Nanobody Mutations at a Tryptophan-Bearing Surface of a DUF448 Protein

A tryptophan in a loop was the most distinctive residue of the binding site on the target, a DUF448 domain-containing protein from Auritidibacter. The site also included nonpolar side chains from neighbouring helices and several polar and charged groups. The binder was a 120-residue nanobody (VHH), numbered here sequentially rather than by an antibody scheme. All structures, and all judgements of whether binding rose, fell or held steady, were computed rather than measured.

Target sequence: MGSRLPVRTCIGCRAQQETPNLVRCACDMTADTRFVVVDWQRKLPGRGAWIHPNTQCVRRAVKSGAFHRAFRTRVNAESLRAVEAEFSKVLGELNQGQESGSKI

Starting nanobody: QVQLQESGGGLVQPGGSLRLSCAASGSISRIISMGWYRQTPGNQRELVATINFGGQTDYADSLKGRFTISRENAENTVYLQMNSLKPEDTAIYYCKYHLIRRNSPGKDYWGQGTQVTVSS

The two are predicted to dock like this:
Amino acid sequence: MGSRLPVRTCIGCRAQQETPNLVRCACDMTADTRFVVVDWQRKLPGRGAWIHPNTQCVRRAVKSGAFHRAFRTRVNAESLRAVEAEFSKVLGELNQGQESGSKI
Amino acid sequence: QVQLQESGGGLVQPGGSLRLSCAASGSISRIISMGWYRQTPGNQRELVATINFGGQTDYADSLKGRFTISRENAENTVYLQMNSLKPEDTAIYYCKYHLIRRNSPGKDYWGQGTQVTVSS
């Protein structure tokens, strides 16, 4: 039965979650820079690392070295800071309007 | 606080088409994904399709090619276009939204369901 969504483990908190509720990150293993990027549309080739789109999981993954383990290589540290910043920006946009979004 | 309203179900002949809609209202936080599930009596709900906020879609393997999920960003609405309908597609169709807040893993909200019946 192909009626279930794929399940992945969040590299931040280690909980399993259906993939629509996680975000994929990719690392270009053919480039000597080993940059990690956020793959919002799941179009990038290569090994993926999956993470909850919240600040706790992203921060934990960066601090714990989870990206290095997931990609089985030492990834570029500056790119990890960029990933963290990108999640912070998008999460701000994801959470905007909640307090006053109803205009009541 | 969050209300989901499905529409577009009904009776259709085999080979026909239907378009389901699910609109979200109320205290809408950020939507990370939206989807459709279906259920027949005595069975568990099964996946039909999902779409995340980045546009990535997932479909049940058996339905790929006949069903298309889409979203309207400005109106918090998800659609399911169902083509080439077969009697086996008869079910109650539920929409689901996964909403997140800044510091939580999020929560699923389900609609009340809309009946789709494919019969000659």
């Amino acid at each position: 039965m192909g009626s279930r969504l794929p399940v992945r483990t969040c590299i931040g908190c280690r909980a399993q979650q259906e993939t629509p509720n996680l975000v994929r990150c990719a690392c270009d293993m053919t480039a000597d820079t080993r940059f990690v990027v956020v793959d919002w549309q799941r179009k990038l080739p290569g090994r993926g690392a999956w993470i909850h789109p919240n600040t706790q999981c992203v921060r934990r993954a960066v601090k714990s070295g989870a990206f290095h383990r997931a990609f089985r290589t030492r990834v570029n540290a500056e790119s990890l800071r960029a990933v963290e910043a990108e999640f912070s920006k998008v999460l701000g946009e994801l959470n905007q309007g909640q307090e006053s979004g109803s205009k009541i | 606080q969050v209300q989901l309203q499905e529409s577009g179900g009904g009776l259709v002949q085999p080979g026909g088409s239907l378009r389901l809609s699910c609109a979200a209202s109320g205290s809408i936080s950020r939507i990370i994904s939206m989807g459709w599930y279906r259920q027949t009596p005595g069975n568990q709900r099964e996946l039909v399709a999902t779409i995340n906020f980045g546009g990535q879609t997932d479909y049940a393997d058996s339905l790929k090619g006949r069903f298309t999920i889409s979203r309207e960003n400005a109106e918090n609405t998800v659609y399911l276009q169902m083509n080439s309908l077969k009697p086996e597609d008869t079910a109650i169709y539920y929409c689901k939204y996964h909403l997140i807040r800044r510091n939580s893993p999020g929560k699923d909200y389900w609609g009340q369901g809309t009946q789709v019946t494919v019969s000659s």

In the starting model, the binder's CDR2 met target W40, Q41 and R42, while CDR1 lay against target P20, N21, P53, L94 and N95. CDR3 reached target E18 and N21, and the framework touched target S3 and L5. Each round mutated the parent sequence, meaning the best design up to that point.

1. Relative to the parent sequence, T50D was predicted to make the nanobody a poorer binder. The CDR2 threonine had rested against target L5 and P20, whereas the variant could not be placed reliably. Burying a carboxylate beside these nonpolar residues was probably costly, and the mutation was dropped.

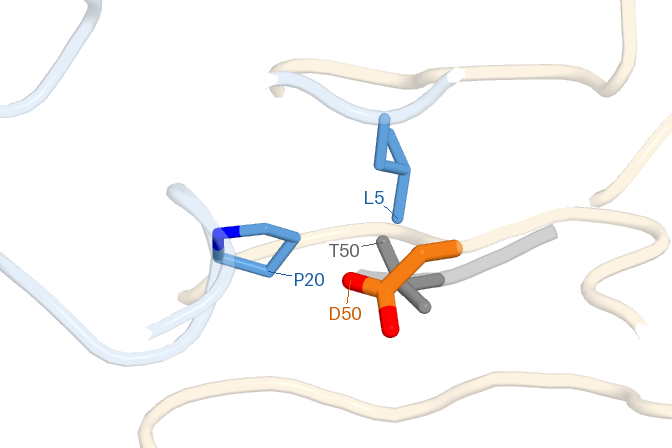
Close-up of T50D beside target L5 and P20, with the old side chain in gray, the new one in orange and target residues in blue. The close-ups each come from a single predicted structure, whose polar contacts are dashed; the text goes by what most predictions agree on, which may be fewer bonds.

2. For N52L, the predicted affinity declined from that of the parent sequence. This CDR2 asparagine had only grazed target P20 and R42, and no dependable pose emerged with leucine. Such light contacts explained little, although the position may have needed a small polar group. Asparagine stayed.

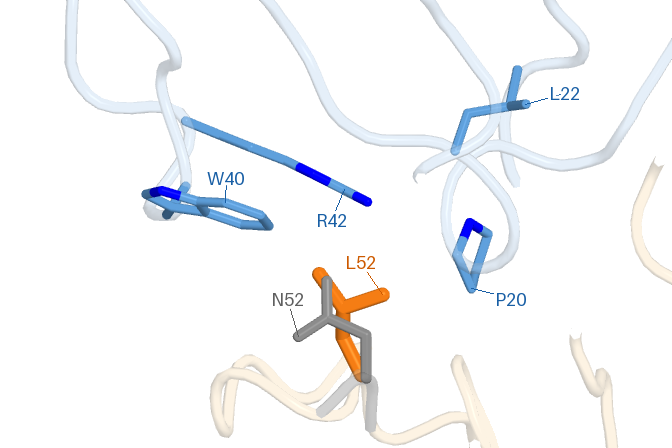
N52L with target P20, L22, W40 and R42.

3. Following S33R, the modelled complex showed impaired binding. The CDR1 serine had touched target P20 and hydrogen-bonded to target N21, but the variant's placement was uncertain. A long, charged arginine probably did not fit a space suited to a small hydroxyl side chain, so the parent stood.

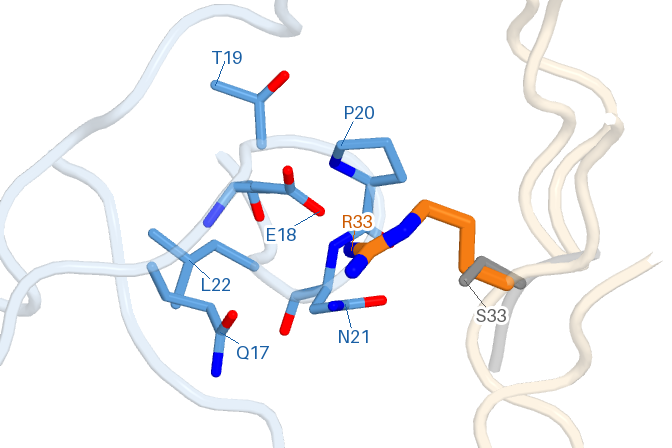
S33R, laid onto the earlier design's pose, with target residues Q17 through L22.

4. The G54P variant was predicted to bind far more avidly than the parent sequence. Proline kept the backbone hydrogen bond that this CDR2 glycine had made to target Q41 and added contact with target W40. Binder Q56 also came to lie against target Q41 and bond to its backbone. The proline ring probably both covered part of the tryptophan and stiffened the loop in a suitable shape. G54P was carried forward.

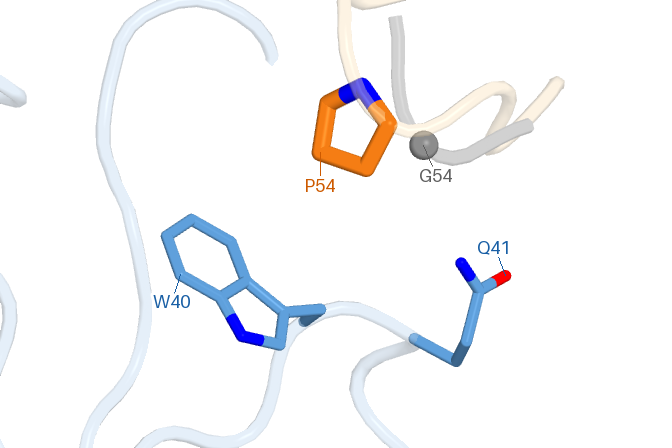
G54P with target W40 and Q41.

5. With R30I+S33T+R102E, the nanobody was expected to bind more tightly. In CDR1, R30 had touched target L94 and hydrogen-bonded with target L91 and Q98, whereas isoleucine settled against target L94 and N95. T33 preserved the serine's contacts and added a hydrogen bond to the backbone of target P20, as did binder N52. Position 102 in CDR3 remained peripheral, brushing target N54 and now T55. Nonpolar contact with the helix and extra backbone bonding were both plausible contributors, but no single mutation could be credited. All three entered the parent sequence.

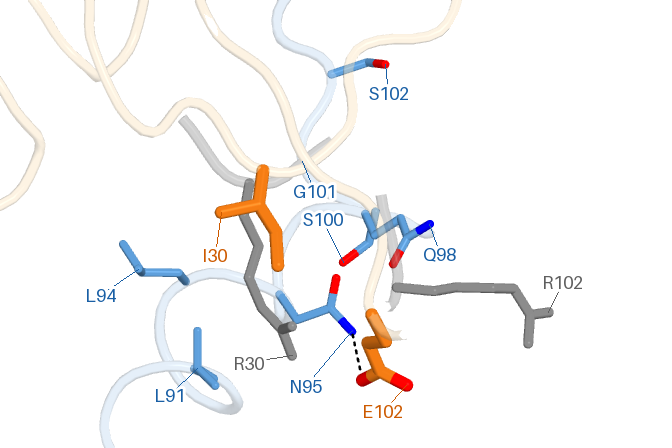
R30I and R102E, with target residues including L91, L94, N95 and Q98.

6. Compared with the parent sequence, F53I gave a far poorer predicted binder. The CDR2 phenylalanine had spanned target V23, W40, P53 and L94, while isoleucine reached only W40 and L94. Binder P54 also lost its hydrogen bond to target Q41. New contacts elsewhere, including a bond from binder Y37 to target E18, apparently could not offset a less complete filling of this hydrophobic patch. F53 was retained.

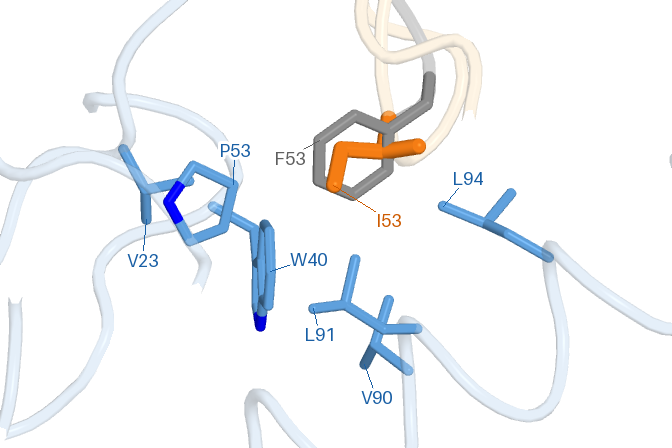
F53I with target V23, W40, P53, V90, L91 and L94.

7. The computed affinity of I32F fell far below that of the parent sequence. The CDR1 isoleucine had leaned on target N21, but phenylalanine found no lasting contact. The pose shifted, and framework L47 lost its backbone hydrogen bond with target S3, although binder I100 gained contact with target P53. The ring was probably too bulky here and was not kept.

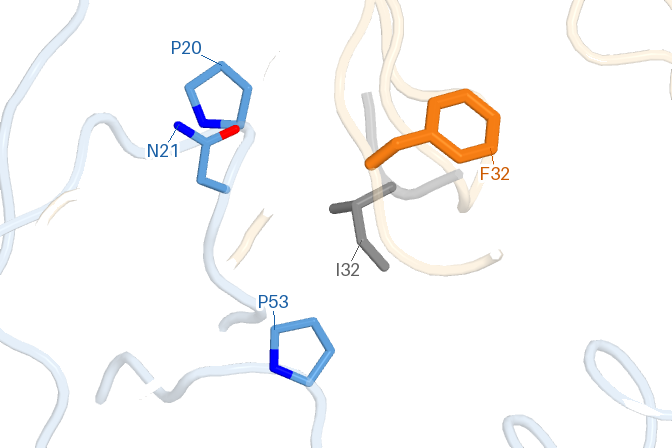
I32F with target P20, N21 and P53.

8. After I30L+I32T+T33Q, the complex showed severely impaired binding in the prediction. The original CDR1 residues had together engaged target P20, N21, L94 and N95, and the variant yielded no trustworthy pose. A longer side chain at position 33 may have crowded the interface, as suspected for arginine, but the three effects could not be separated. The set was discarded.

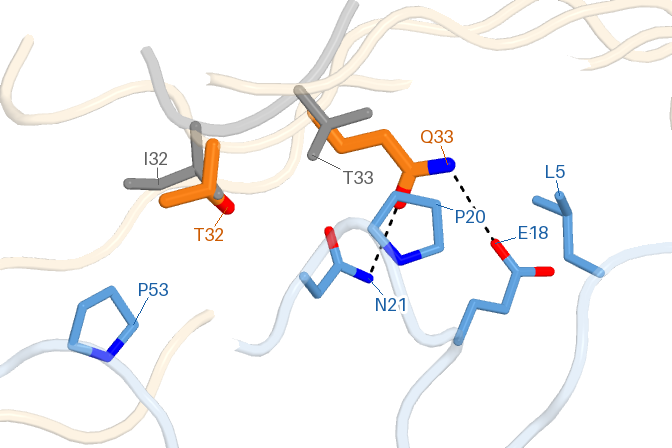
T33Q and I32T with target L5, E18, P20, N21 and P53.

9. The H98Y variant was expected to bind about as well as the parent sequence. Tyrosine maintained the CDR3 histidine's contact with target N21 and extended to target Q17, forming a hydrogen bond. Binder I100 gained contact with target N54, while binder T33 ceased to press against target P20. These changes seemed to balance, and histidine remained.

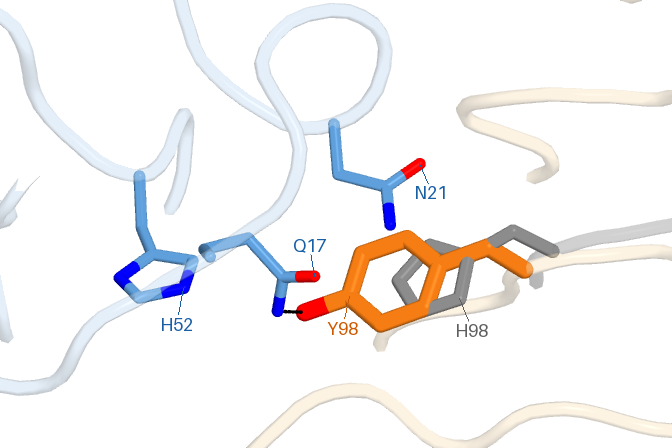
H98Y with target Q17, N21 and H52.

10. As for F53M, the nanobody was predicted to bind much more loosely. Methionine reached target W40 and L94 but lost the phenylalanine's contacts with target V23 and P53. Binder Q56 also lost its bond to the backbone of target Q41, and binder D58 its contact with target L5. A flexible hydrophobic chain seemed a poor substitute for a broad, rigid ring, and the parent was unchanged.

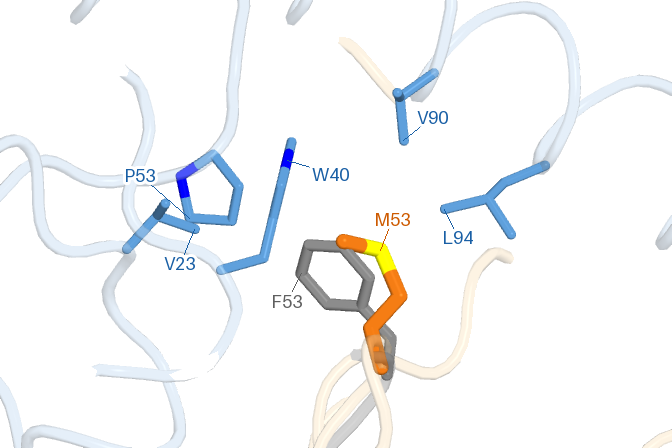
F53M with target V23, W40, P53, V90 and L94.

11. Relative to the parent sequence, T33P made the nanobody a much poorer predicted binder. Threonine had hydrogen-bonded to target N21 and the backbone of target P20, whereas proline left the pose unresolved. Proline has neither a hydroxyl nor a backbone NH, so it probably removed those bonds and may have distorted CDR1. Threonine was kept.

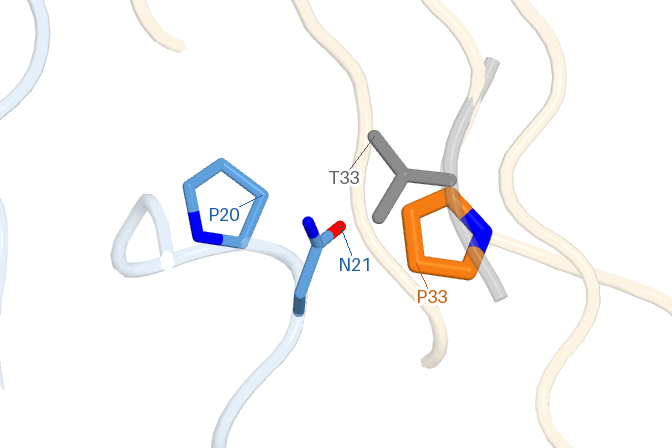
T33P with target P20 and N21.

12. For D58Y, the computed affinity did not depart appreciably from that of the parent sequence. The CDR2 aspartate had touched target L5 and formed a salt bridge with target R42. Tyrosine gave up the bridge but lay against target L5 and P6, suggesting that nonpolar contact could stand in for the charge pair. The parent retained aspartate.

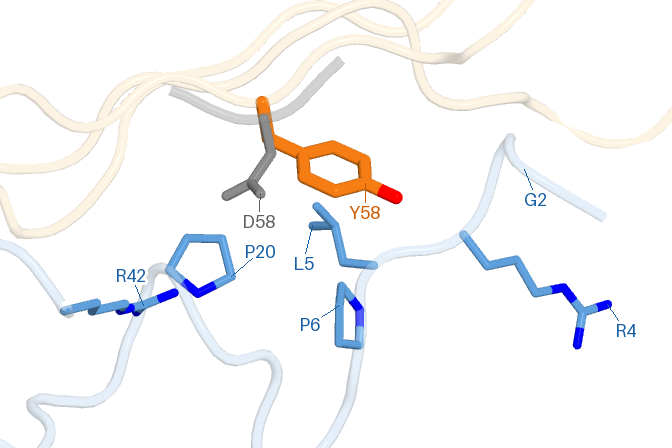
D58Y with target residues including L5, P6 and R42.

13. Following N103L, predicted binding was greatly impaired. Both asparagine and leucine at this CDR3 position made only glancing contact with target Q56, so the contacts did not explain the decline. The mutation was not adopted.

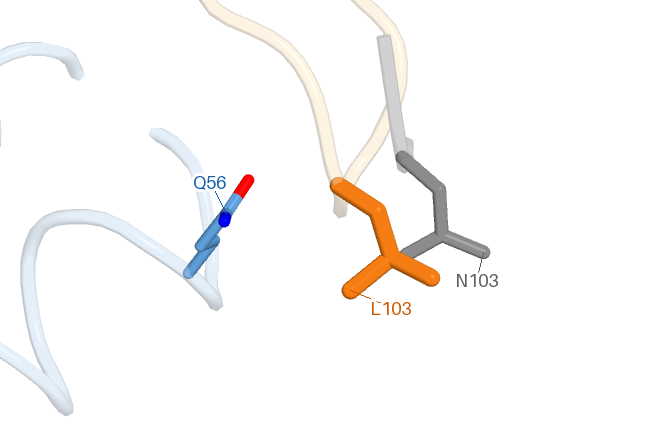
N103L with target Q56.

14. The Q56N variant was predicted to bind more avidly than the parent sequence. The binder's CDR2 glutamine had hydrogen-bonded to target Q41, including its backbone. Asparagine bonded instead to the backbone of target W40, while preserving contact with target Q41 and R42. The shorter amide may have met this loop with less loss of flexibility. Q56N joined the parent sequence.

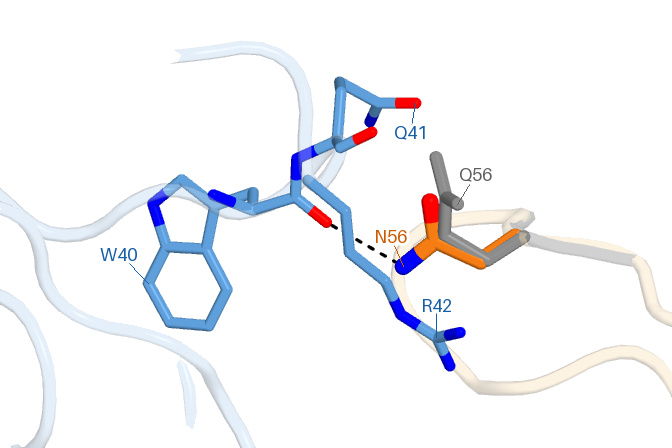
Q56N with target W40, Q41 and R42.

15. With H98L, the nanobody was expected to bind more loosely. Leucine touched target N21 as histidine had, but binder K96 lost its salt bridge with target E18, and binder T33 no longer pressed against target P20. Since tyrosine had been tolerated, a flat ring with a polar group may have suited these surroundings better than an aliphatic chain. H98 stayed.

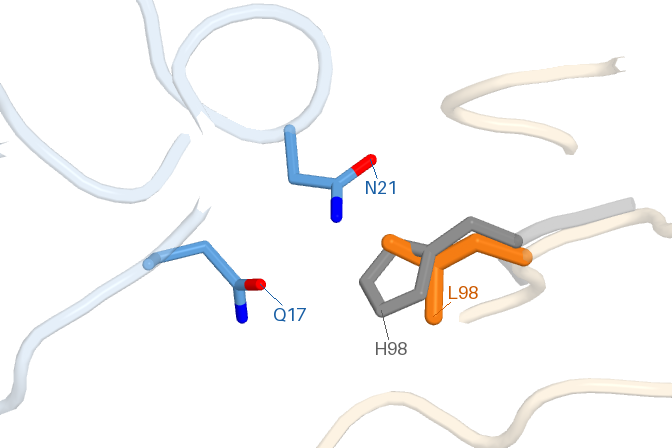
H98L with target Q17 and N21.

16. Against the parent sequence, S29R+N52R+F53L produced a far poorer predicted binder. Position 29 in CDR1 stayed at the fringe, near target Q98. R52 exchanged the asparagine's bond to the backbone of target P20 for one to the backbone of target W40, and brought its positive charge close to target R42. L53 lost contact with target V23, while binder P54 and N56 lost their bonds to target Q41 and W40, respectively, despite some new contacts elsewhere. Repulsion and reduced hydrophobic coverage could both have contributed, and none of the mutations was retained.

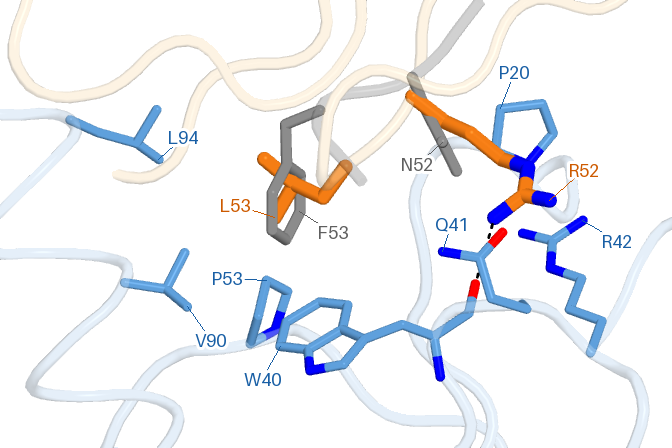
F53L and N52R with target residues including P20, W40, Q41 and R42.

17. The predicted affinity of N103S was about that of the parent sequence. Serine, like asparagine, only skimmed target T55 and Q56. Together with the leucine result, this hinted that the position preferred a small polar residue for reasons other than direct contact. The parent kept asparagine.

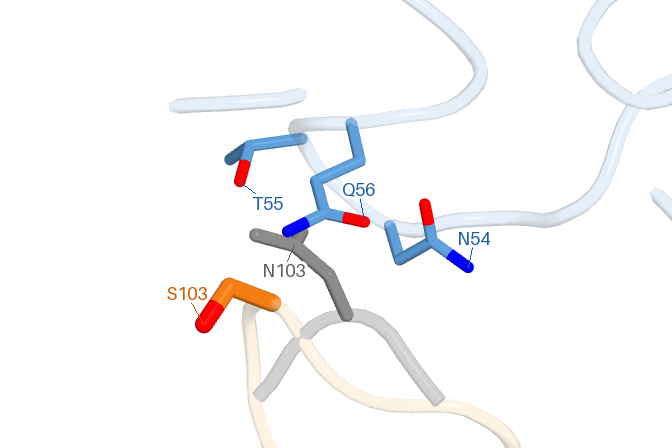
N103S with target N54, T55 and Q56.

18. After T50M, the modelled complex showed sharply impaired binding. Threonine had lightly touched target L5 and P20, whereas methionine pressed against P20. Binder T33 gained contact with target N21 but lost its hydrogen bond to the backbone of target P20. The longer side chain probably disturbed this neighbouring bond, and it was not carried forward.

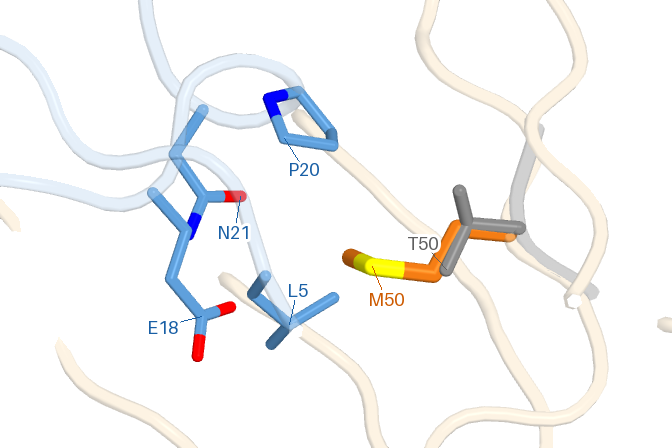
T50M with target L5, E18, P20 and N21.

19. The F53L variant was predicted to bind far less avidly than the parent sequence. Leucine retained target W40 and L94 but lost target V23, P53 and V90. The hydrogen bonds from binder N52 to target P20 and from binder P54 to target Q41 also disappeared. Gains elsewhere, such as binder I30 touching target L91, did not compensate. As with isoleucine and methionine, hydrophobicity without the ring appeared insufficient, and F53 remained.

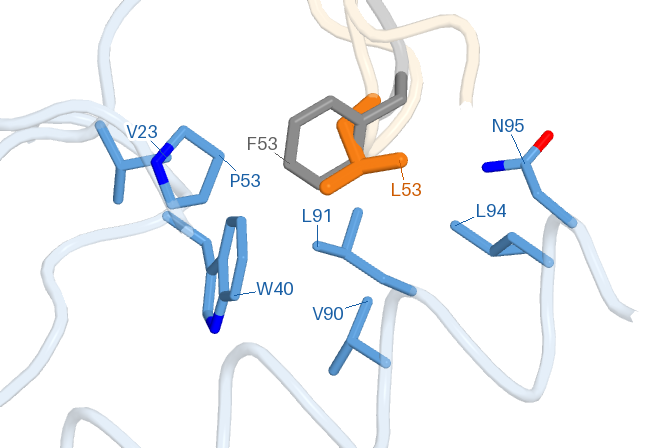
F53L with target residues including V23, W40, P53, V90 and L94.

The best design overall arose in round 14 and carried R30I+S33T+G54P+Q56N+R102E. Its modelled interface was confident, and its predicted binding was far better than that of the starting nanobody.

Final sequence: QVQLQESGGGLVQPGGSLRLSCAASGSISIIITMGWYRQTPGNQRELVATINFPGNTDYADSLKGRFTISRENAENTVYLQMNSLKPEDTAIYYCKYHLIRENSPGKDYWGQGTQVTVSS

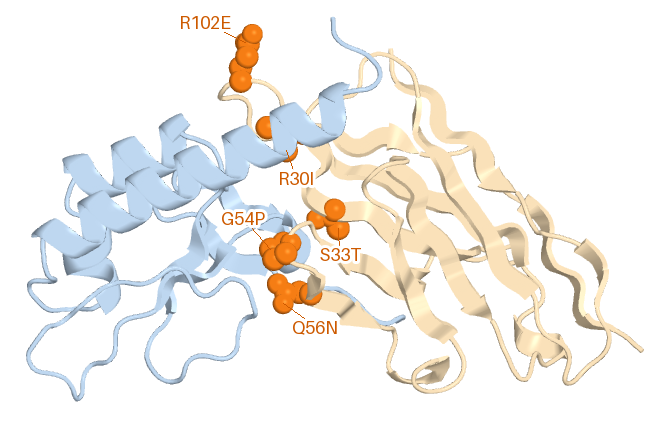
The whole final complex, with the target in pale blue, the binder in pale orange and side chains that differ from the start as orange spheres.

For this target, the predictions favored a CDR2 built around W40. Binder position 53 needed phenylalanine to span target V23, W40, P53, V90 and L94, with proline at binder position 54 against the tryptophan and asparagine at 56 bonding to its backbone. Around target P20 and N21, they favored compact binder residues: isoleucine at 32, threonine at 33 and 50, and asparagine at 52. Binder I30 lay against target L94, although it was only adopted as part of a group. There was more latitude at binder positions 58 (aspartate or tyrosine), 98 (histidine or tyrosine) and 103 (asparagine or serine). The predictions argued against aliphatic replacements for binder F53, added bulk at 32, arginine or proline at 33, aspartate or methionine at 50, and leucine at 52, 98 or 103.